The target is a Trm112 family protein from Nitrospirota.

Target sequence: MRFGEGLRRAQGGVMAETKDFSGKVNIDQELLAILCCPETKQDVVLANDALIARLNDRIAKRELKNKAGQPVSEKLDGGLIRADKKILYPIREDIPVMLIEEGIPIEGLA

Starting minibinder, 63 residues: ESSSENREYIRELLRRIAKRIPAEAFDNEEDMFKAYSLIVQNIGGIPEEEIKEVFKEFLEELR

Every structure and outcome here is a computed prediction, and none was measured in an experiment.

## D27P and I43Q

Q: What happens when the binder takes D27P in its loop and I43Q in its second helix?

A: Computed binding goes down. I43 rests against the target's I95, while the polar Q43 finds no lasting partner. Position 27 only grazes the target as either residue, so the lost hydrophobic contact is the likelier cause. The template, meaning the best design so far, remains the starting sequence.

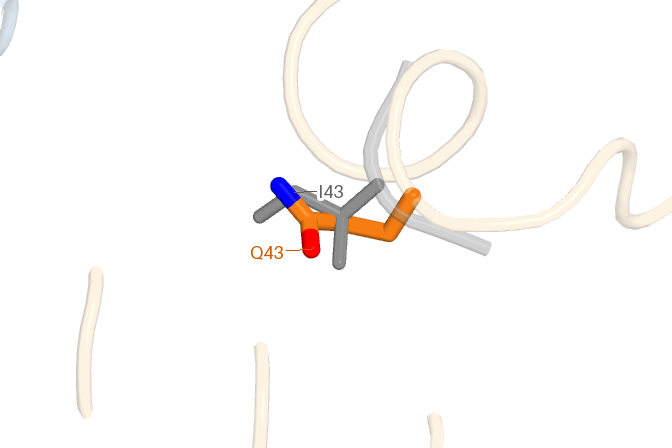
I43Q with the old binder laid onto the new pose, old side chain gray and new orange; target residues would be blue, but none is close enough to draw. These views use one predicted model apiece and draw its polar contacts as dashes; a bond that most other predictions lack is treated as absent in the text.

## I21V and A25V

Q: How does the binder fare with two loop mutations, I21V and A25V?

A: Computed binding goes up, and both enter the template. The local contacts hardly explain why. V21 keeps the target's M98 but lets go of P96. A25 has a backbone hydrogen bond to the target's C36 and touches M98, whereas V25 only brushes that area. The gain may lie elsewhere: binder R20 forms a salt bridge with the target's E93, and binder I39 reaches P96.

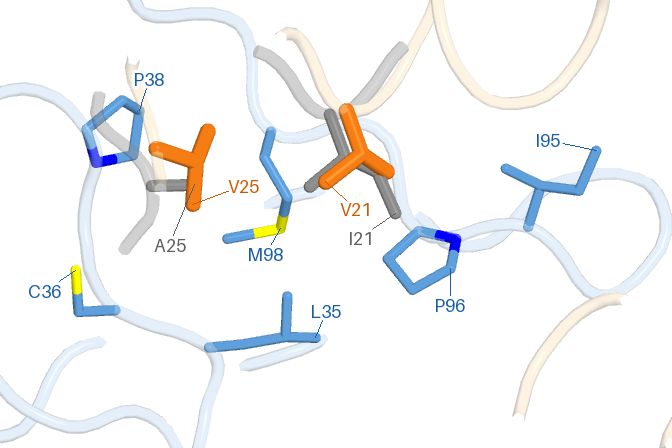
I21V and A25V with target residues L35, C36, P38, I95, P96 and M98.

## I17K and D31N

Q: What about I17K in the first helix, with D31N in the second?

A: Computed binding drops sharply, and the template stands. I17 lies against the target's I95, but K17 pairs with E30 and touches I34 as the binder repositions. N31 loses the contact D31 made with the target's I34, and binder I39 and I43 leave P96 and I95. A new salt bridge seems poor compensation for those hydrophobic contacts.

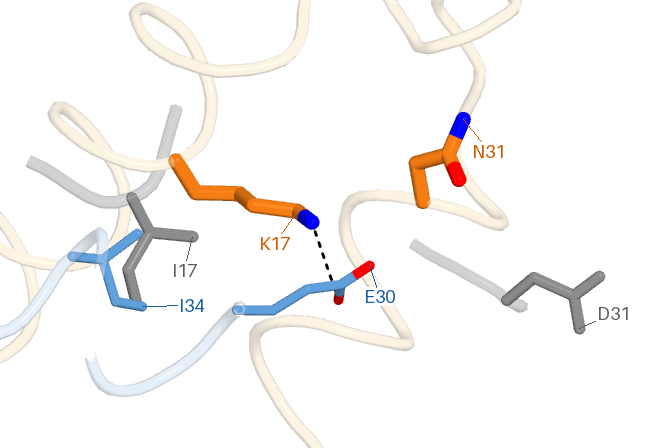
I17K and D31N with target E30 and I34, the old binder laid onto the new pose.

## R16E and V21I

Q: Suppose R16E reverses a charge in the first helix while V21I restores the loop's isoleucine?

A: This time computed binding goes up, and both mutations join the template. R16 forms a salt bridge with the target's E93, while E16 lies against L7 instead. Binder Y9 and L13 also engage that leucine, and binder N42 hydrogen bonds to the target's N26. The larger I21 covers the target's L35 and P96 as well as M98. This broader interface appears to outweigh losing the E93 bridges from both R16 and R20, though neither mutation can claim the credit alone.

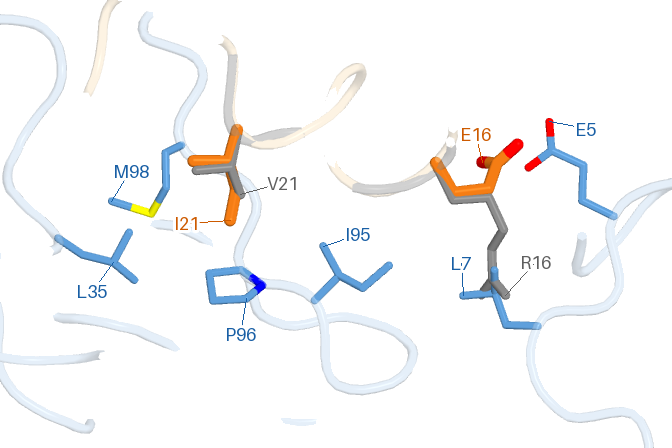
V21I and R16E with target residues E5, L7, L35, I95, P96 and M98.

## F26V and D31E

Q: Where do F26V in the loop and D31E in the second helix lead?

A: Computed binding goes down steeply, with no reliable placement for the binder. In the template, which stays, F26 covers the target's I34 and L35, and D31 also touches I34. Valine plausibly fills too little of the ring's space, but the longer glutamate may contribute too.

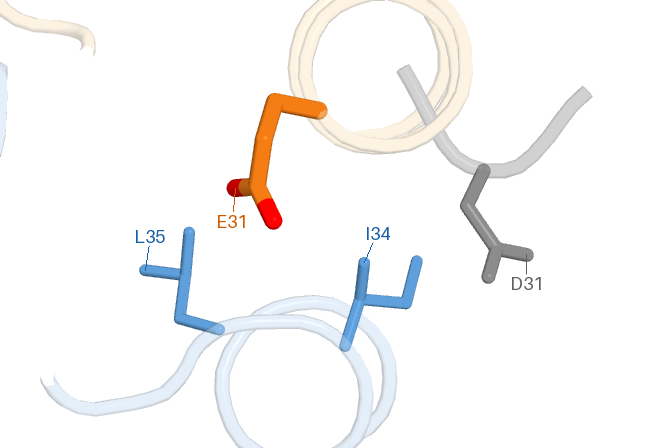
D31E with target I34 and L35, the variant laid onto the earlier design's pose.

## R15E and K34R

Q: What do R15E and K34R do, one in each helix?

A: Computed binding holds about level, so neither is kept. Position 15 stays off the interface with either charge. R34 does what K34 does, leaning on the target's E30 and I34 and forming a salt bridge with E30. Both side chains offer a long carbon stem and a positive tip, which probably makes them interchangeable here.

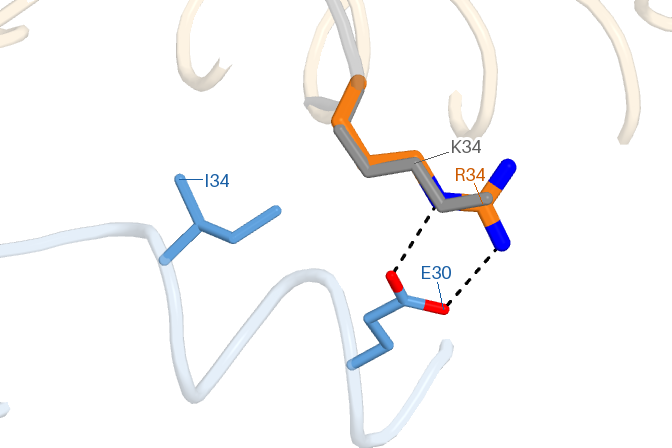
K34R with target E30 and I34.

## K19W and K34E

Q: And if the binder carries K19W and K34E?

A: Computed binding goes down a long way, leaving the template as it is. E34 loses both of the lysine's partners, the target's E30 and I34, and W19 loses a faint touch on L99. The binder settles differently, and its Y9, L13 and E16 release the target's L7. Since arginine is tolerated at 34, repulsion from the target's E30 is a reasonable suspect, though the tryptophan is not cleared.

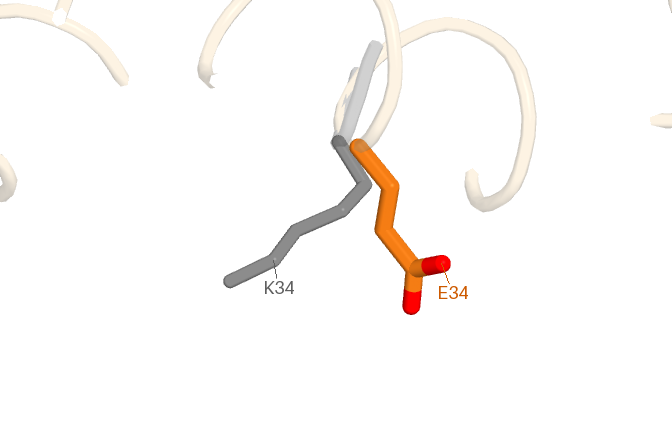
K34E with the old binder laid onto the new pose and no target residue near enough to draw.

## E12N and I21M

Q: How does E12N in the first helix work out alongside I21M in the loop?

A: There is no real change in computed binding, and the template stays. Neither residue at 12 holds on to the target. M21 meets the same target residues as I21, namely L35, P96 and M98, suggesting that this hydrophobic patch accepts more than one shape of side chain.

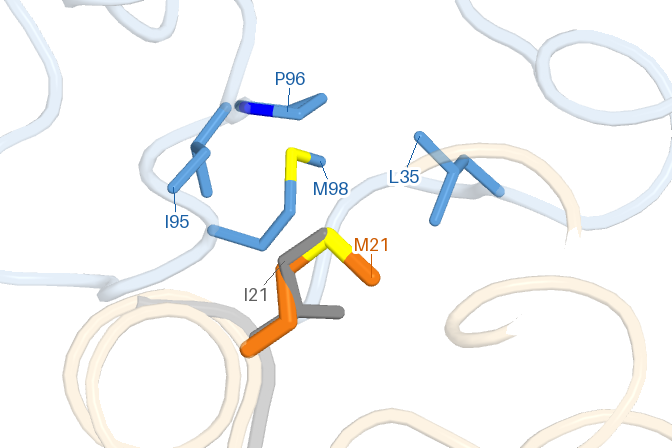
I21M with target residues L35, I95, P96 and M98.

## F26Q and I43A

Q: What follows from F26Q and I43A?

A: A large fall in computed binding follows, and no trustworthy complex emerges, so both are discarded. In the template, F26 sits on the target's I34 and L35, while I43 contacts R8, D94 and I95 and hydrogen bonds to R8 through its backbone. Glutamine is polar and alanine is tiny, so the variant probably weakens two hydrophobic anchors at once.

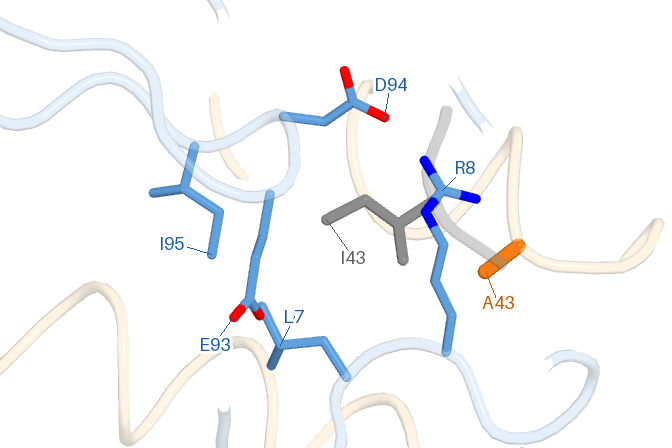
I43A with target L7, R8, E93, D94 and I95, the variant laid onto the earlier design's pose.

## E16W and P22I

Q: What comes of E16W in the first helix plus P22I in the loop?

A: Down goes computed binding, by a wide margin, and the binder's position becomes uncertain. The template keeps E16 against the target's L7 and P22 against L99. Tryptophan might crowd the first site, or the loop might need proline's rigidity. Without a dependable structure, neither idea can be checked.

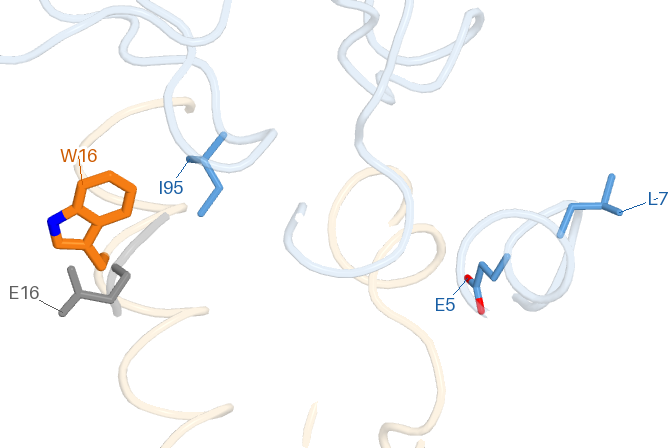
E16W with target E5, L7 and I95.

## L13F and E24K

Q: How about L13F in the first helix and E24K in the loop?

A: Computed binding goes down, and the pair is set aside. L13 touches the target's L7, but F13 meets F3 instead. Binder Y9 and E16 also leave L7, and binder I17 comes off I95. K24 lacks the backbone hydrogen bond from E24 to the target's K41 and merely skims I100. The ring may disturb the helix's seating, and a lysine may be unwelcome near K41.

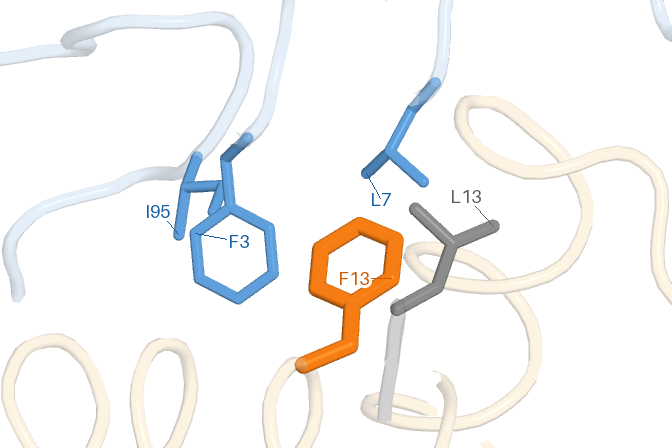
L13F with target F3, L7 and I95.

## D31K and L38M

Q: What do D31K and L38M do together in the second helix?

A: Computed binding stays much the same, as does the template. K31 touches the target's I34 more lightly than D31. M38 keeps the leucine's contacts with the target's E30 and L31 and adds D28, while binder N42 loses its hydrogen bonds to N26. Methionine seems an adequate hydrophobic substitute, and position 31 apparently need not be acidic.

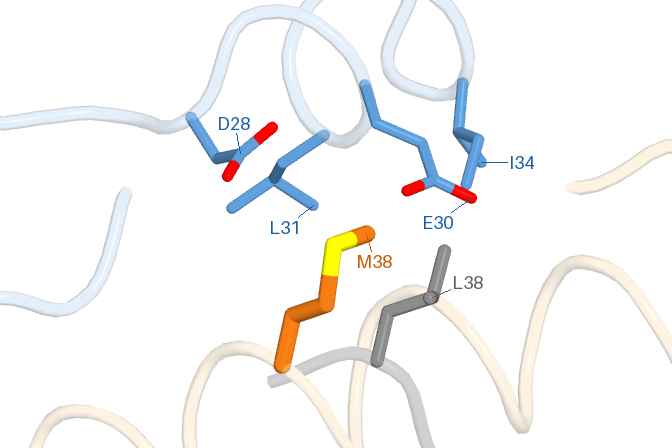
L38M with target D28, E30, L31 and I34.

## E24M and A35L

Q: What is the effect of E24M in the loop and A35L in the second helix?

A: Computed binding goes down heavily, so neither carries forward. M24 retains the backbone hydrogen bond to the target's K41 and adds P38. Binder A35 fits against the target's I34, but its leucine replacement meets the target's L31 and L35. The binder moves, and its E16, I17 and I21 lose their contacts with L7, I95 and L35 respectively. Extra bulk at 35 may be wedging it out of place.

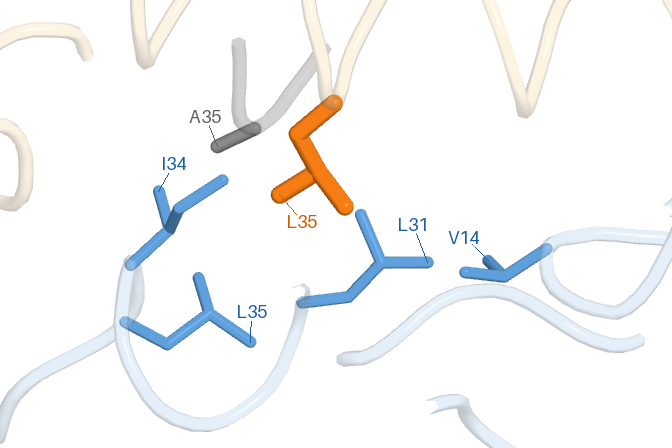
A35L with target V14, L31, I34 and L35.

## K19Y and L38R

Q: How does the binder respond to K19Y and L38R?

A: Computed binding goes down, and the template is unchanged. Position 19 skims the target's L99 either way. R38 gains a salt bridge with the target's E30 but abandons the leucine's contact with L31, and binder N42 loses a hydrogen bond to N26. Covering L31, as leucine and methionine do, seems more valuable than another charge pair.

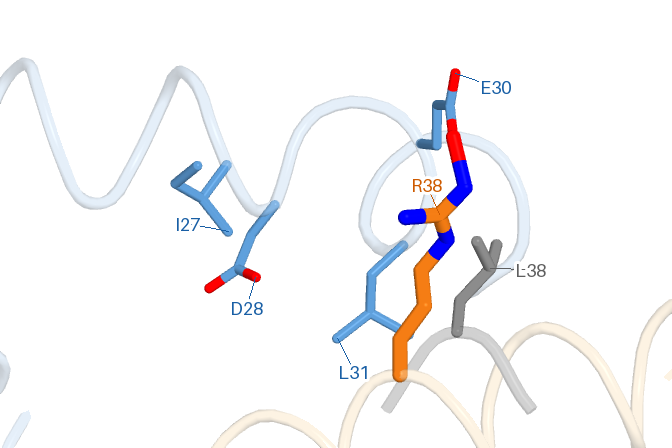
L38R with target I27, D28, E30 and L31.

## E16R and F26V

Q: What if E16R brings back the original arginine, together with F26V?

A: The result is lower computed binding, and both are dropped. R16 regains its salt bridge with the target's E93, but position 16 leaves L7, as do binder Y9 and L13. V26 scarcely reaches the target's I34 and misses L35, both of which F26 covers. Either loss could explain the decline. The binder still docks, so F26V does not always prevent a defined complex.

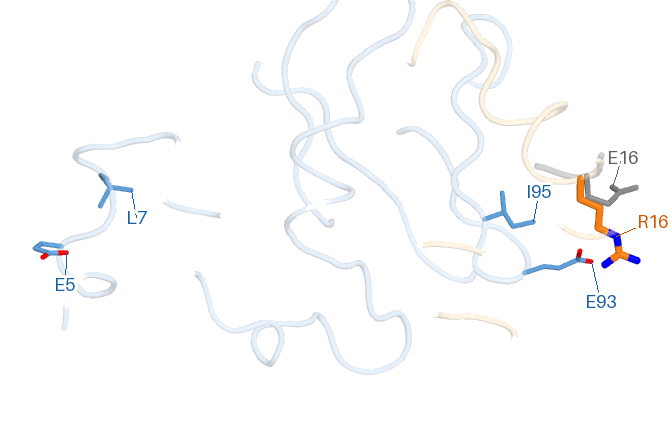
E16R with target E5, L7, E93 and I95.

## E16K and I39F

Q: What about E16K in the first helix with I39F in the second?

A: Computed binding goes down here too, so the template holds. K16 meets the target's I95 instead of L7, which binder Y9 and L13 also release. F39 extends the isoleucine's contact with the target's L31 to L35 and P96, while binder I21 loses L35, perhaps crowded out. As with arginine, a positive residue at 16 coincides with losing L7.

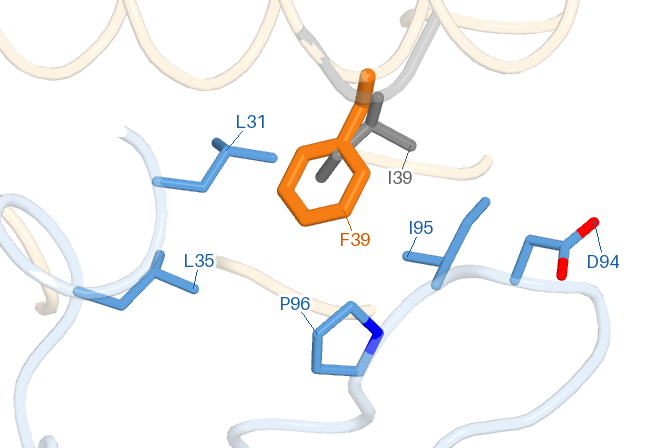
I39F with target L31, L35, D94, I95 and P96.

## R20Y and V25A

Q: How does R20Y in the first helix fare when V25A restores the loop's alanine?

A: Computed binding goes down, and neither is adopted. Y20 keeps the backbone hydrogen bond to the target's M98 but loses the arginine's contacts with I95 and V97. A25, unlike the loosely touching valine, bonds to the backbone of the target's C36 and meets M98. However, the binder changes position and gives up contacts with L7, so a closer loop may come at the first helix's expense.

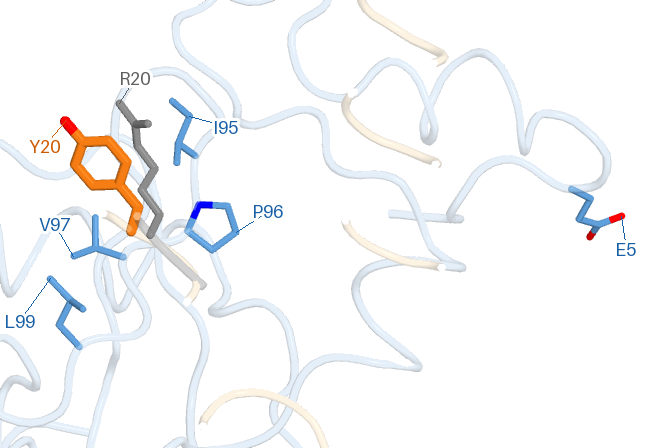
R20Y with target E5, I95, P96, V97 and L99.

## L38V and N42Y

Q: What happens with L38V and N42Y, a turn apart in the second helix?

A: They send computed binding down, and the template stays. L38 rests on the target's E30 and L31, whereas the shorter V38 only brushes I27 and L31. N42 hydrogen bonds to both the side chain and backbone of the target's N26, but Y42 just grazes the target's T18 and K19. Both losses plausibly contribute.

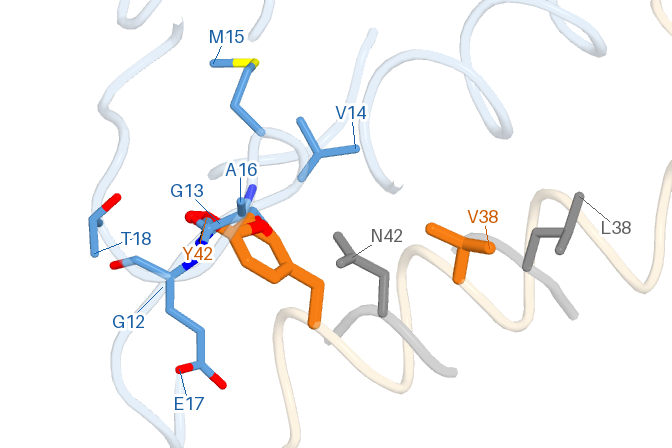
N42Y and L38V with the target stretch from G12 to T18.

## D27N and I43M

Q: What do D27N in the loop and I43M in the second helix bring?

A: Computed binding goes down, and neither is retained. N27 loses only a faint contact with the target's K41. M43 keeps the target's I95 but not the isoleucine's hold on R8 and D94, and the first helix releases L7. Glutamine, alanine and methionine at 43 all appear in poorer variants, hinting that isoleucine's branched shape matters, although each came with a second mutation.

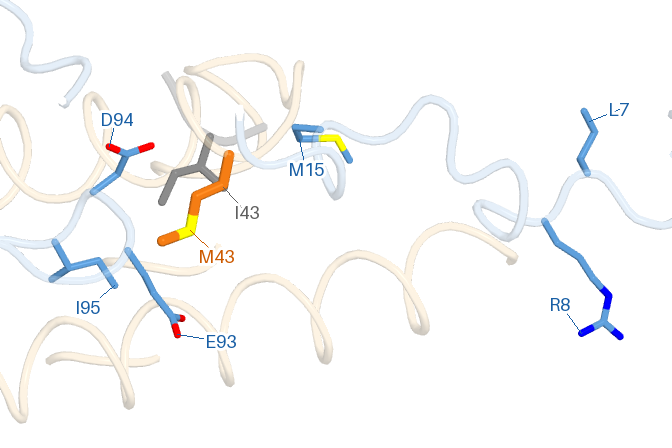
I43M with target L7, R8, M15, E93, D94 and I95.

## What the target wants

The best design overall is the template left by the R16E and V21I variant. It differs from the start by R16E and A25V, with higher computed binding and a confidently predicted interface.

Final sequence: ESSSENREYIRELLREIAKRIPAEVFDNEEDMFKAYSLIVQNIGGIPEEEIKEVFKEFLEELR

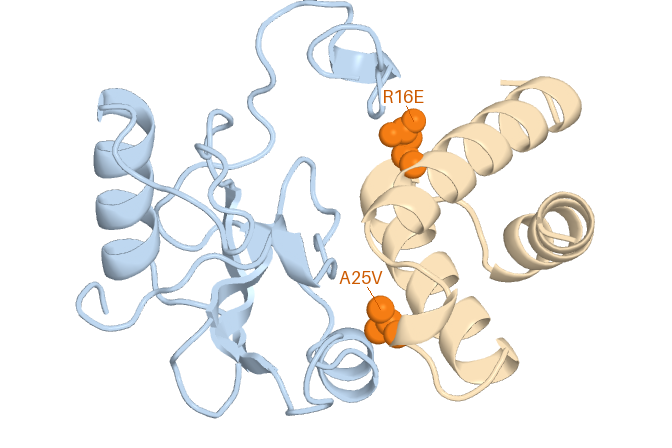
The final complex, with the target pale blue, the binder pale orange and side chains that differ from the start as orange spheres.

The predictions favor hydrophobic coverage of the target's L31, I34, L35 and I95 to L99. On the binder, that means I17, isoleucine or methionine at 21, P22, F26, a small A35, leucine or methionine at 38, I39 and I43. They also favor Y9, L13 and E16 gathered around the target's L7, R20 lying along I95 and V97, and lysine or arginine at 34 facing E30. N42 adds hydrogen bonds to the target's N26, and binder positions 12 and 15 appear tolerant.

The predictions argue against shrinking binder positions 26, 38 or 43, making 17, 26 or 43 polar, enlarging 35, or placing an acid at 34. Salt bridges gained at the cost of hydrophobic contact also fare poorly. Because the mutations come in pairs, each single-position preference remains an inference.